User: Which surface of Enterococcus single-stranded DNA-binding protein does this nanobody cover?

Target: MLNVHCIEGRLAETPQLKTTDKGTYYTRVLLVSKRNYKTKKESDYQSDSFLCVLYGAIARSFVEMTCRGSHVSFVGRVQTRSYQNQSGERCFISEDIVQSYNLLENKEITDNRRKRLAQEKPAEENEINEYRQAVEHIPAFYDEAAWYE

Starting nanobody: QVQLVESGGSLVQPGGSLRLSCAASGRTSSIRSMGWFRQAPGKEREFVAAITPIINLLNYADSAKGRFTLSRDNTKNTVYLQMNSLKPDDTAVYYCAAARRPEARFSEDKMDYWGQGTQVTVSS

Computed backbone of the complex, before any changes:
Amino acid sequence: MLNVHCIEGRLAETPQLKTTDKGTYYTRVLLVSKRNYKTKKESDYQSDSFLCVLYGAIARSFVEMTCRGSHVSFVGRVQTRSYQNQSGERCFISEDIVQSYNLLENKEITDNRRKRLAQEKPAEENEINEYRQAVEHIPAFYDEAAWYE
Amino acid sequence: QVQLVESGGSLVQPGGSLRLSCAASGRTSSIRSMGWFRQAPGKEREFVAAITPIINLLNYADSAKGRFTLSRDNTKNTVYLQMNSLKPDDTAVYYCAAARRPEARFSEDKMDYWGQGTQVTVSS
Repeated sequence: MLNVHCIEGRLAETPQLKTTDKGTYYTRVLLVSKRNYKTKKESDYQSDSFLCVLYGAIARSFVEMTCRGSHVSFVGRVQTRSYQNQSGERCFISEDIVQSYNLLENKEITDNRRKRLAQEKPAEENEINEYRQAVEHIPAFYDEAAWYE
Repeated sequence: QVQLVESGGSLVQPGGSLRLSCAASGRTSSIRSMGWFRQAPGKEREFVAAITPIINLLNYADSAKGRFTLSRDNTKNTVYLQMNSLKPDDTAVYYCAAARRPEARFSEDKMDYWGQGTQVTVSS
């Protein structure tokens, strides 16, 4: 059945490359997409956040070519799953499994943003990255039949 | 400086349905996770269900699985607990709780804010 999700947005944080137990590269990113509409009550446009995962070679290239704030688009599918955490709770999550991406900014813009980010005061040691803390306990998804042609 | 107000607790027959709501007010931008606990007479307060909105993560206790559904308002200040197929064992005071940190595991000691509770009674 058809399951395609196309989204455009900016990265909430600089991606970090990780490896599954079987050696597959992956990266989880939060993509923030600003709505192009307002409701009667809203004074400003709202945003949606999408938890996205890239696997394999595209994960490595994506991490090398992006940083926090990078403007990108994804084409992929939404996958829902459940798992039982260490406390015995049944957890439900939706993830966008990215099939392909486009960088919507040229290399010069990305390089300049990286320079600005390096000059910013790093988060203080007692400041916690809420996104990373929230995803720390989510198992890496791994499914041999995850994509169809 | 967050206040949580529950509503919707009632007397209902076994097999019935009930929807609880929890409205947050005050510094609601500080809330990173929000959910429900319950306490039956003579028992310790136990986790029921919660959401971590930044990643749309839903957690359910085994006792709630398949019967209870957690949802939130589009404004993100109100969460709902839809309870179906209610049993006498579901009789309890239901408490809304919220935390300033996104929680992948929910325990009573990690919640920063609590509501006053709303009574749910399931009896024939």

Reply: It covers target strands around Leu30, Leu51 and Glu89 to Ile93, plus a helical patch from Glu130 to His137. Numbering is sequential along each chain, not by an antibody scheme. All structures and binding effects here are computed predictions, not measurements. Each round modifies the template, the best design so far.

User: What does I55K do?

Reply: Binder Ile55, in CDR2, nestles against target Leu51, Tyr131, Ala134 and Val135. Predicted affinity decreases sharply with lysine. No reliable pose emerges, but this hydrophobic patch probably resists a buried charge.

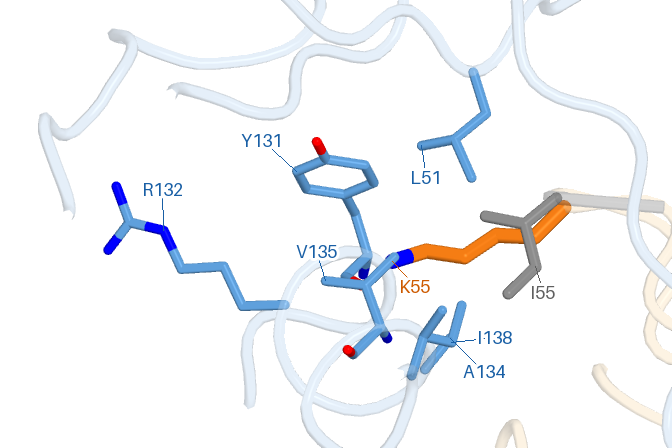
I55K is overlaid on the template pose near target Leu51, Tyr131, Ala134 and Val135, with the old side chain gray, the new orange and target residues blue. Dashes in these pictures mark polar contacts in a single prediction; the discussion ignores those that don't recur across predictions.

User: And F106L?

Reply: The backbone of binder Phe106, in CDR3, hydrogen-bonds to target Glu89. The leucine variant is a poorer predicted binder, with uncertain placement. A backbone bond alone doesn't explain this; the ring may support the loop's shape.

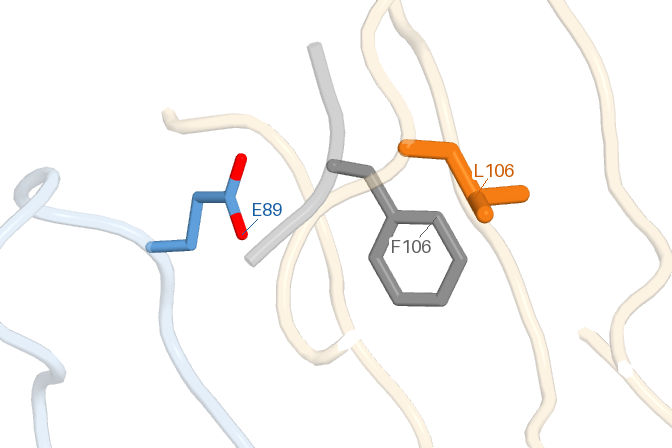
F106L is shown beside target Glu89.

User: What about P102H+A104N+F106K?

Reply: In CDR3, Pro102 touches target Glu130 and Ala134, Ala104 touches target His137, and the backbones of Ala104 and Phe106 bond to target Asn85 and Glu89. The modelled interface deteriorates greatly, leaving no dependable pose. Three polar replacements may unsettle the loop, though none can be singled out.

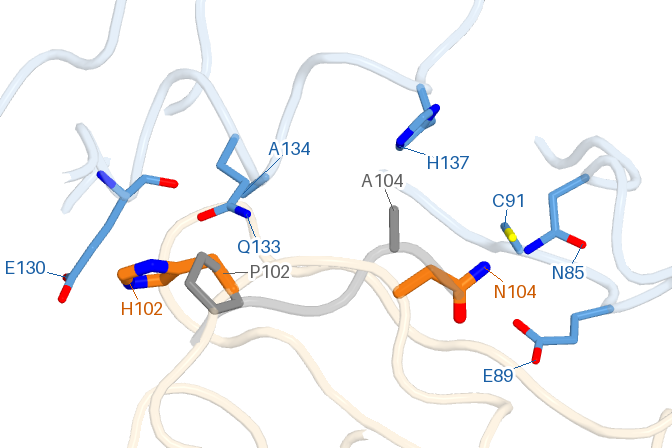
A104N and P102H are overlaid on the template pose near target Asn85, Glu130, Ala134 and His137.

User: How does I54K+N56V+R105T fare?

Reply: Ile54 in CDR2 rests on target Leu30. Binder Asn56 only grazes target Phe92 and Ile93, as binder Arg105 does target Asn85, Ser87 and Glu89. Predicted affinity is much lower and the geometry unresolved. A charge beside that hydrophobic leucine is one possible cause.

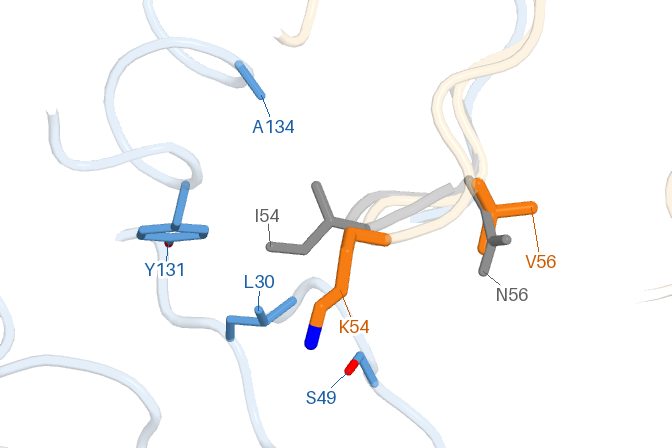
I54K and N56V are superimposed on the template pose near target Leu30, Ser49, Tyr131 and Ala134.

User: And A104T+R105G+F106Y?

Reply: This CDR3 stretch makes the backbone bonds to target Asn85 and Glu89 and reaches target His137. The combination is predicted to destabilize the complex severely. Its contacts can't be assigned, so a disturbed loop shape is only a guess.

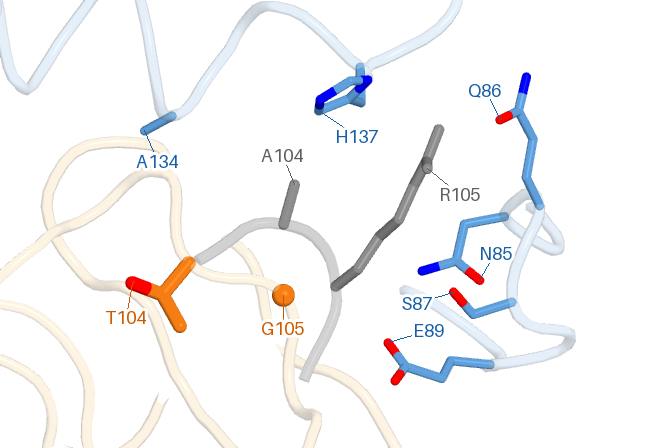
A104T and R105G are overlaid on the template pose near target Asn85, Ser87, Glu89 and His137.

User: What happens with R32K+L58P+R105W?

Reply: Arg32 in CDR1 forms a salt bridge with target Glu130, Leu58 in CDR2 lies against target Phe92 and pairs with its backbone, and binder Arg105 makes little contact. This is a far poorer predicted binder, without a trustworthy pose. Proline lacks an amide hydrogen and could break the pairing, although this round doesn't isolate it.

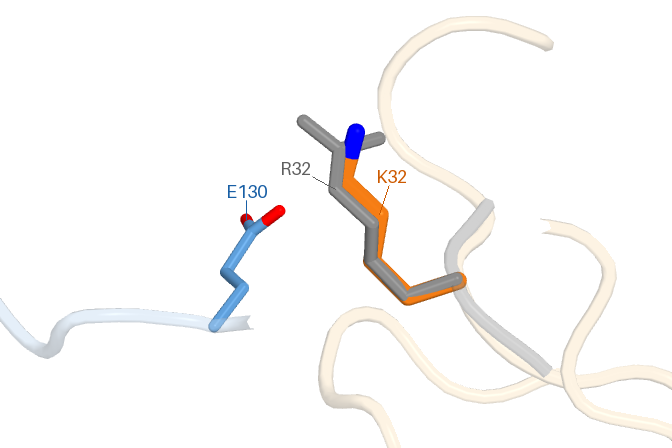
R32K is superimposed on the template pose beside target Glu130.

User: And R32K+P102Y+A104T?

Reply: Binder Arg32 and Pro102 both meet target Glu130, the proline also touches target Ala134, and binder Ala104 engages target Asn85 and His137. Predicted affinity increases, and this becomes the template. Binder Tyr102 keeps proline's contacts and adds target Tyr131, binder Thr104 retains alanine's, and binder Lys32 has no steady partner. Aromatic packing on the helix may outweigh the lost salt bridge, but the gain belongs to the set.

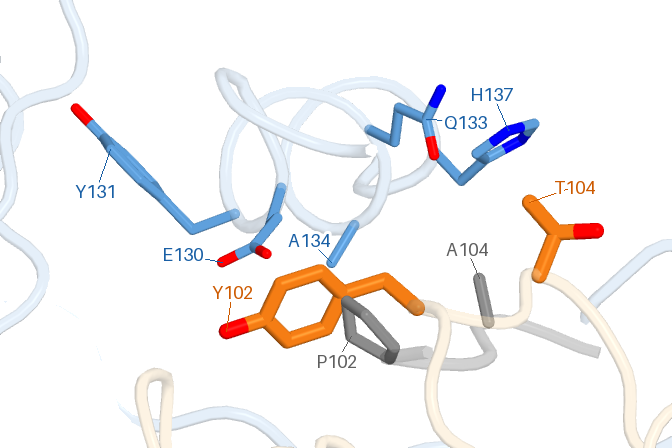
A104T and P102Y are shown with target Glu130, Tyr131, Ala134 and His137.

User: What does R105G do alone?

Reply: Binder Arg105 now leans on target Ser87. With glycine, the modelled interface deteriorates sharply and has no settled pose. Lost packing or added flexibility may be responsible in this template.

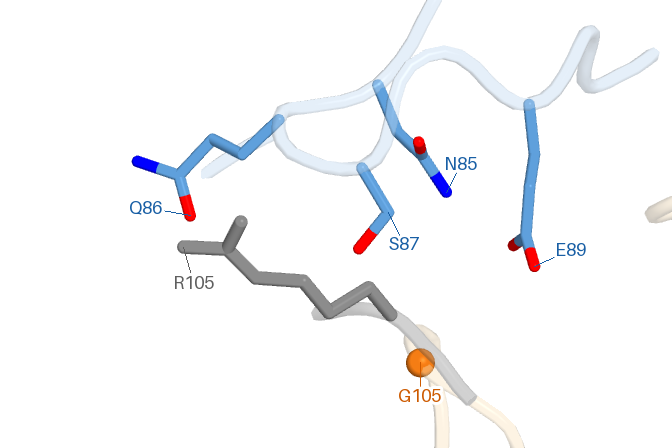
R105G is shown near target Asn85, Gln86, Ser87 and Glu89.

User: How about L57P+N59R+F106G?

Reply: In CDR2, Leu57 contacts target Ile93 and Asn59 hydrogen-bonds to target Glu89, which also bonds to binder Phe106's backbone. Predicted affinity is far lower, with no clear binding mode. Proline might distort the paired strand while glycine loosens CDR3.

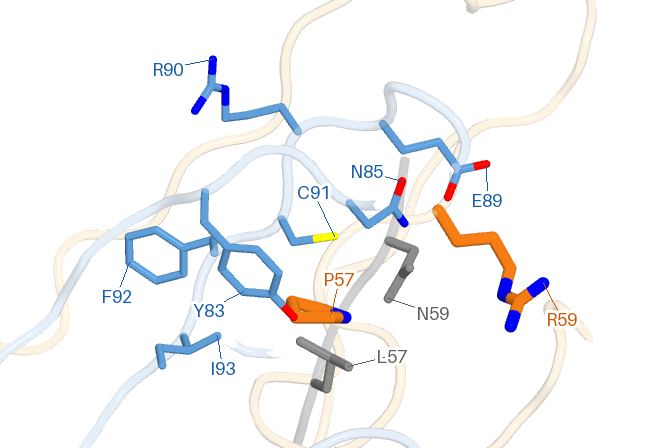
L57P and N59R appear beside target Tyr83, Asn85 and Glu89 through Ile93.

User: And I54L+I55K+N59D?

Reply: Binder Ile54, Ile55 and Asn59 meet target Leu30, Val135 and Glu89, respectively. These substitutions are predicted to destabilize the complex greatly, and placement is uncertain. Lysine probably repeats its earlier penalty, and aspartate may repel the target glutamate.

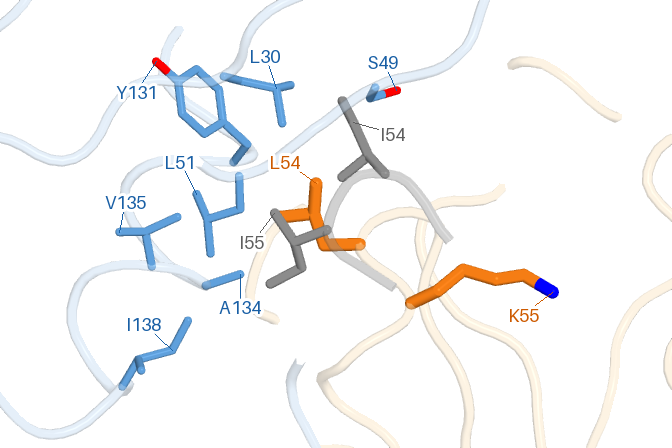
I55K and I54L are overlaid on the template pose near target Leu30, Leu51, Tyr131 and Val135.

User: What comes of N56M+L58T+N59W?

Reply: Binder Asn56 skims target Phe92 and Ile93, while binder Leu58 and Asn59 hydrogen-bond to target Phe92 and Glu89. Predicted affinity decreases steeply. No pose is reliable, but tryptophan may be too bulky for asparagine's polar site.

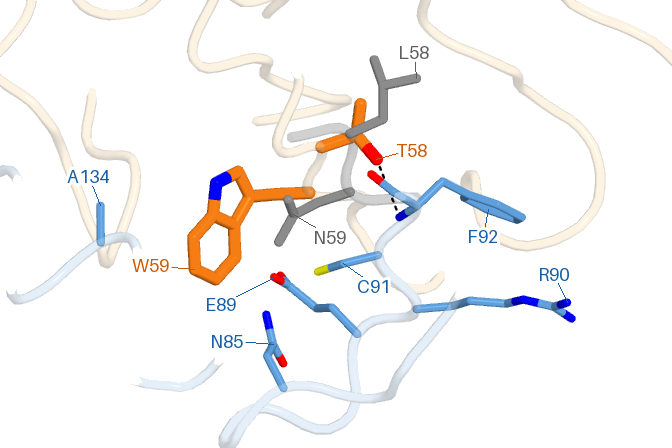
N59W and L58T appear near target Asn85 and Glu89 through Phe92.

User: And E103L?

Reply: Glu103 in CDR3 has no lasting target contact. The substitution is predicted to stabilize the complex and is carried forward. Leucine has no steady partner either, but binder Lys65 and Arg105 gain packing against target Arg90 and Asn85, while binder Thr104 loses target His137. The effect seems indirect, perhaps through loop shape or less negative charge near an acidic surface.

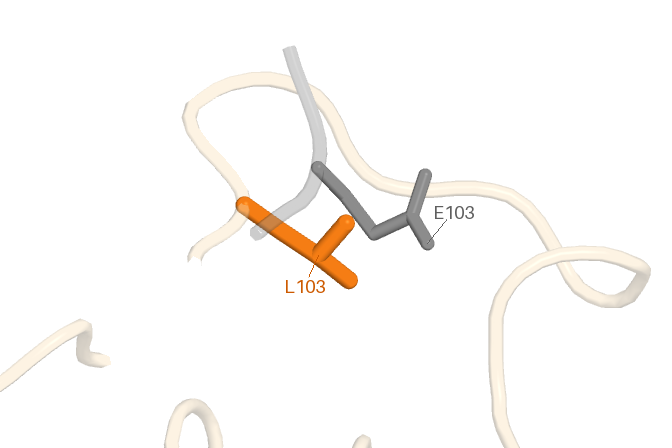
E103L is shown with no target residue close enough to draw.

User: What about P53L+R105G+D109E?

Reply: Pro53 in CDR2 and Asp109 in CDR3 lack steady target contacts; binder Arg105 touches target Asn85 and Ser87 and hydrogen-bonds to target Gln86. The modelled interface improves, making this the template.

Binder Leu53 and Glu109 still lack partners, and Gly105 hardly reaches the target. Binder Leu58 and Thr104 regain packing against target Phe92 and His137, while binder Ile55 and Lys65 lose target Tyr131 and Arg90. The contacts don't explain why glycine is now tolerated; its companions or E103L may reshape the loops.

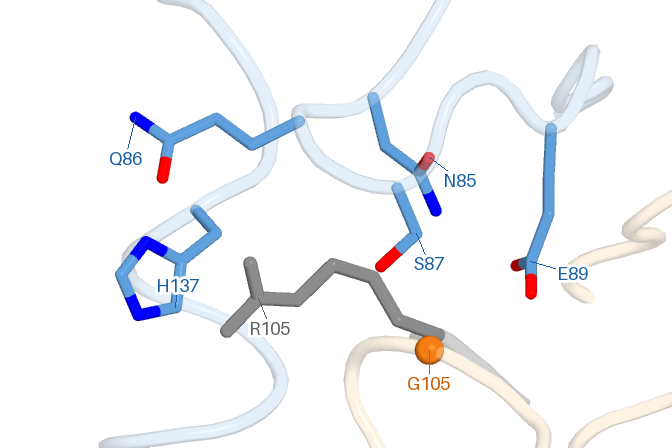
R105G is shown with target Asn85, Gln86, Ser87, Glu89 and His137.

User: And K32N+L58Y+T104F?

Reply: Binder Lys32 now forms a salt bridge with target Glu127, binder Leu58 pairs with target Phe92, and binder Thr104 bonds to target Asn85 while touching target Ala134 and His137. The variant is a much poorer predicted binder, with unresolved contacts. Two large rings may crowd the interface as the salt bridge disappears.

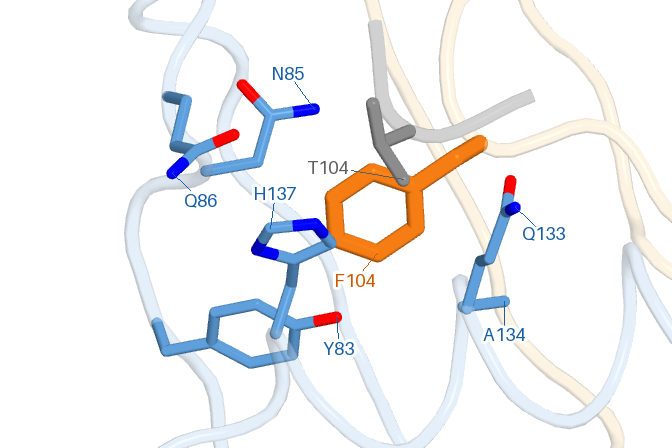
T104F appears among target Tyr83, Asn85, Ala134 and His137.

User: What does G105P do?

Reply: Binder Gly105 only brushes target Asn85, Ser87 and Glu89. Predicted affinity is lower with proline. It packs against target Ser87, and binder Ile55 gains target Ile93, but binder Thr104 loses its backbone bond to target Asn85. The rigid ring probably pulls its neighbor out of alignment.

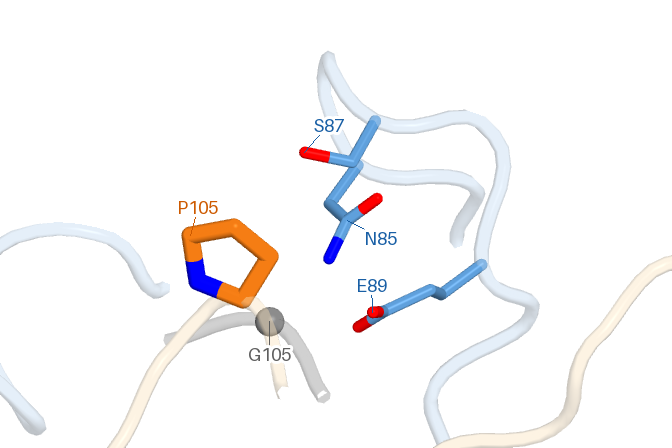
G105P is shown beside target Asn85, Ser87 and Glu89.

User: How does K32R+I54L+N59M fare?

Reply: Binder Lys32, Ile54 and Asn59 engage target Glu127, Leu30 and Glu89, respectively. The modelled interface deteriorates. Arginine keeps the salt bridge, leucine touches target Leu30 and Ser49, and methionine trades the hydrogen bond for packing against target Cys91. That lost bond is a plausible cause, though not isolated.

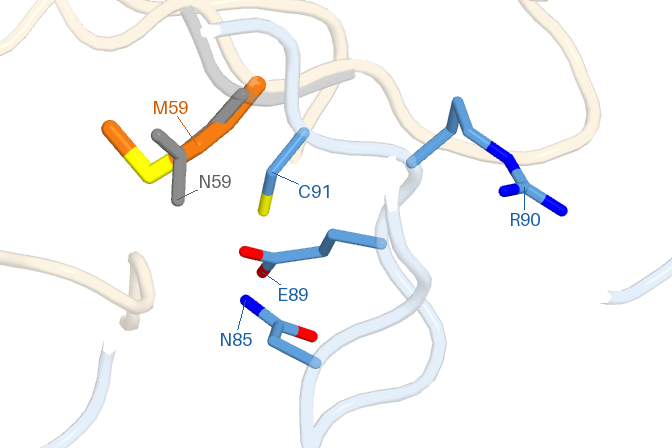
N59M is shown with target Asn85, Glu89, Arg90 and Cys91.

User: And R101W?

Reply: Arg101 in CDR3 forms a salt bridge with target Glu130. Predicted affinity decreases greatly, and no convincing pose remains. Bulky, neutral tryptophan presumably cannot replace the charge pairing.

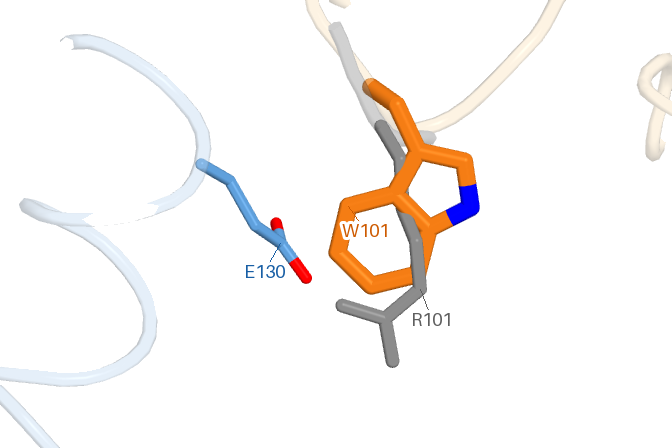
R101W is overlaid on the template pose beside target Glu130.

User: Which design is best overall?

Reply: The template carrying R32K+P53L+P102Y+E103L+A104T+R105G+D109E is a far better predicted binder than the start, with a confidently modelled interface.

Its sequence: QVQLVESGGSLVQPGGSLRLSCAASGRTSSIKSMGWFRQAPGKEREFVAAITLIINLLNYADSAKGRFTLSRDNTKNTVYLQMNSLKPDDTAVYYCAAARRYLTGFSEEKMDYWGQGTQVTVSS

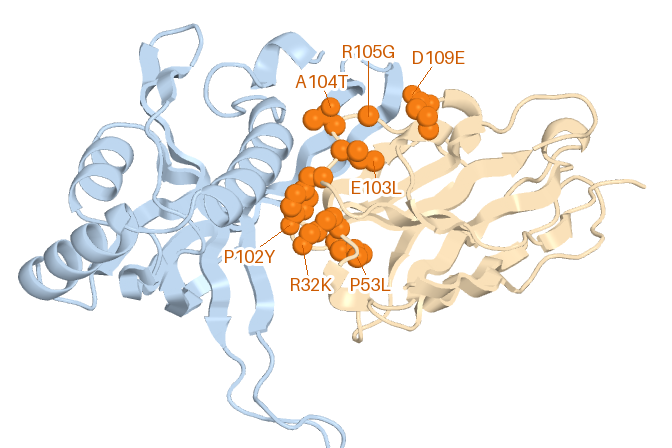
The final complex shows the target in pale blue, the binder in pale orange and the changed side chains as orange spheres.

User: What does this target want from a binder?

Reply: The predictions favor aliphatic side chains at binder positions 54, 55 and 57, against target Leu30, Leu51 and Ile93. They favor backbone pairing of binder Leu58 and Tyr60 with target Phe92 and Arg90, and target Glu89 held by binder Phe47, polar Asn59 and the Phe106 backbone.

Along the helix, they favor positive residues at binder 32 and 101 for target Glu127 and Glu130, an aromatic at binder 102 for target Tyr131, and a compact residue at binder 104 that fits by target His137 and keeps its backbone bond to target Asn85.

In the binder, they disfavor lysine at 55, tryptophan at 101, proline at 105 and leucine at 106, while glycine at 105 depends on its context. Prolines at 57 or 58 and replacements of Asn59 also look unfavorable, though that evidence comes only from combined substitutions.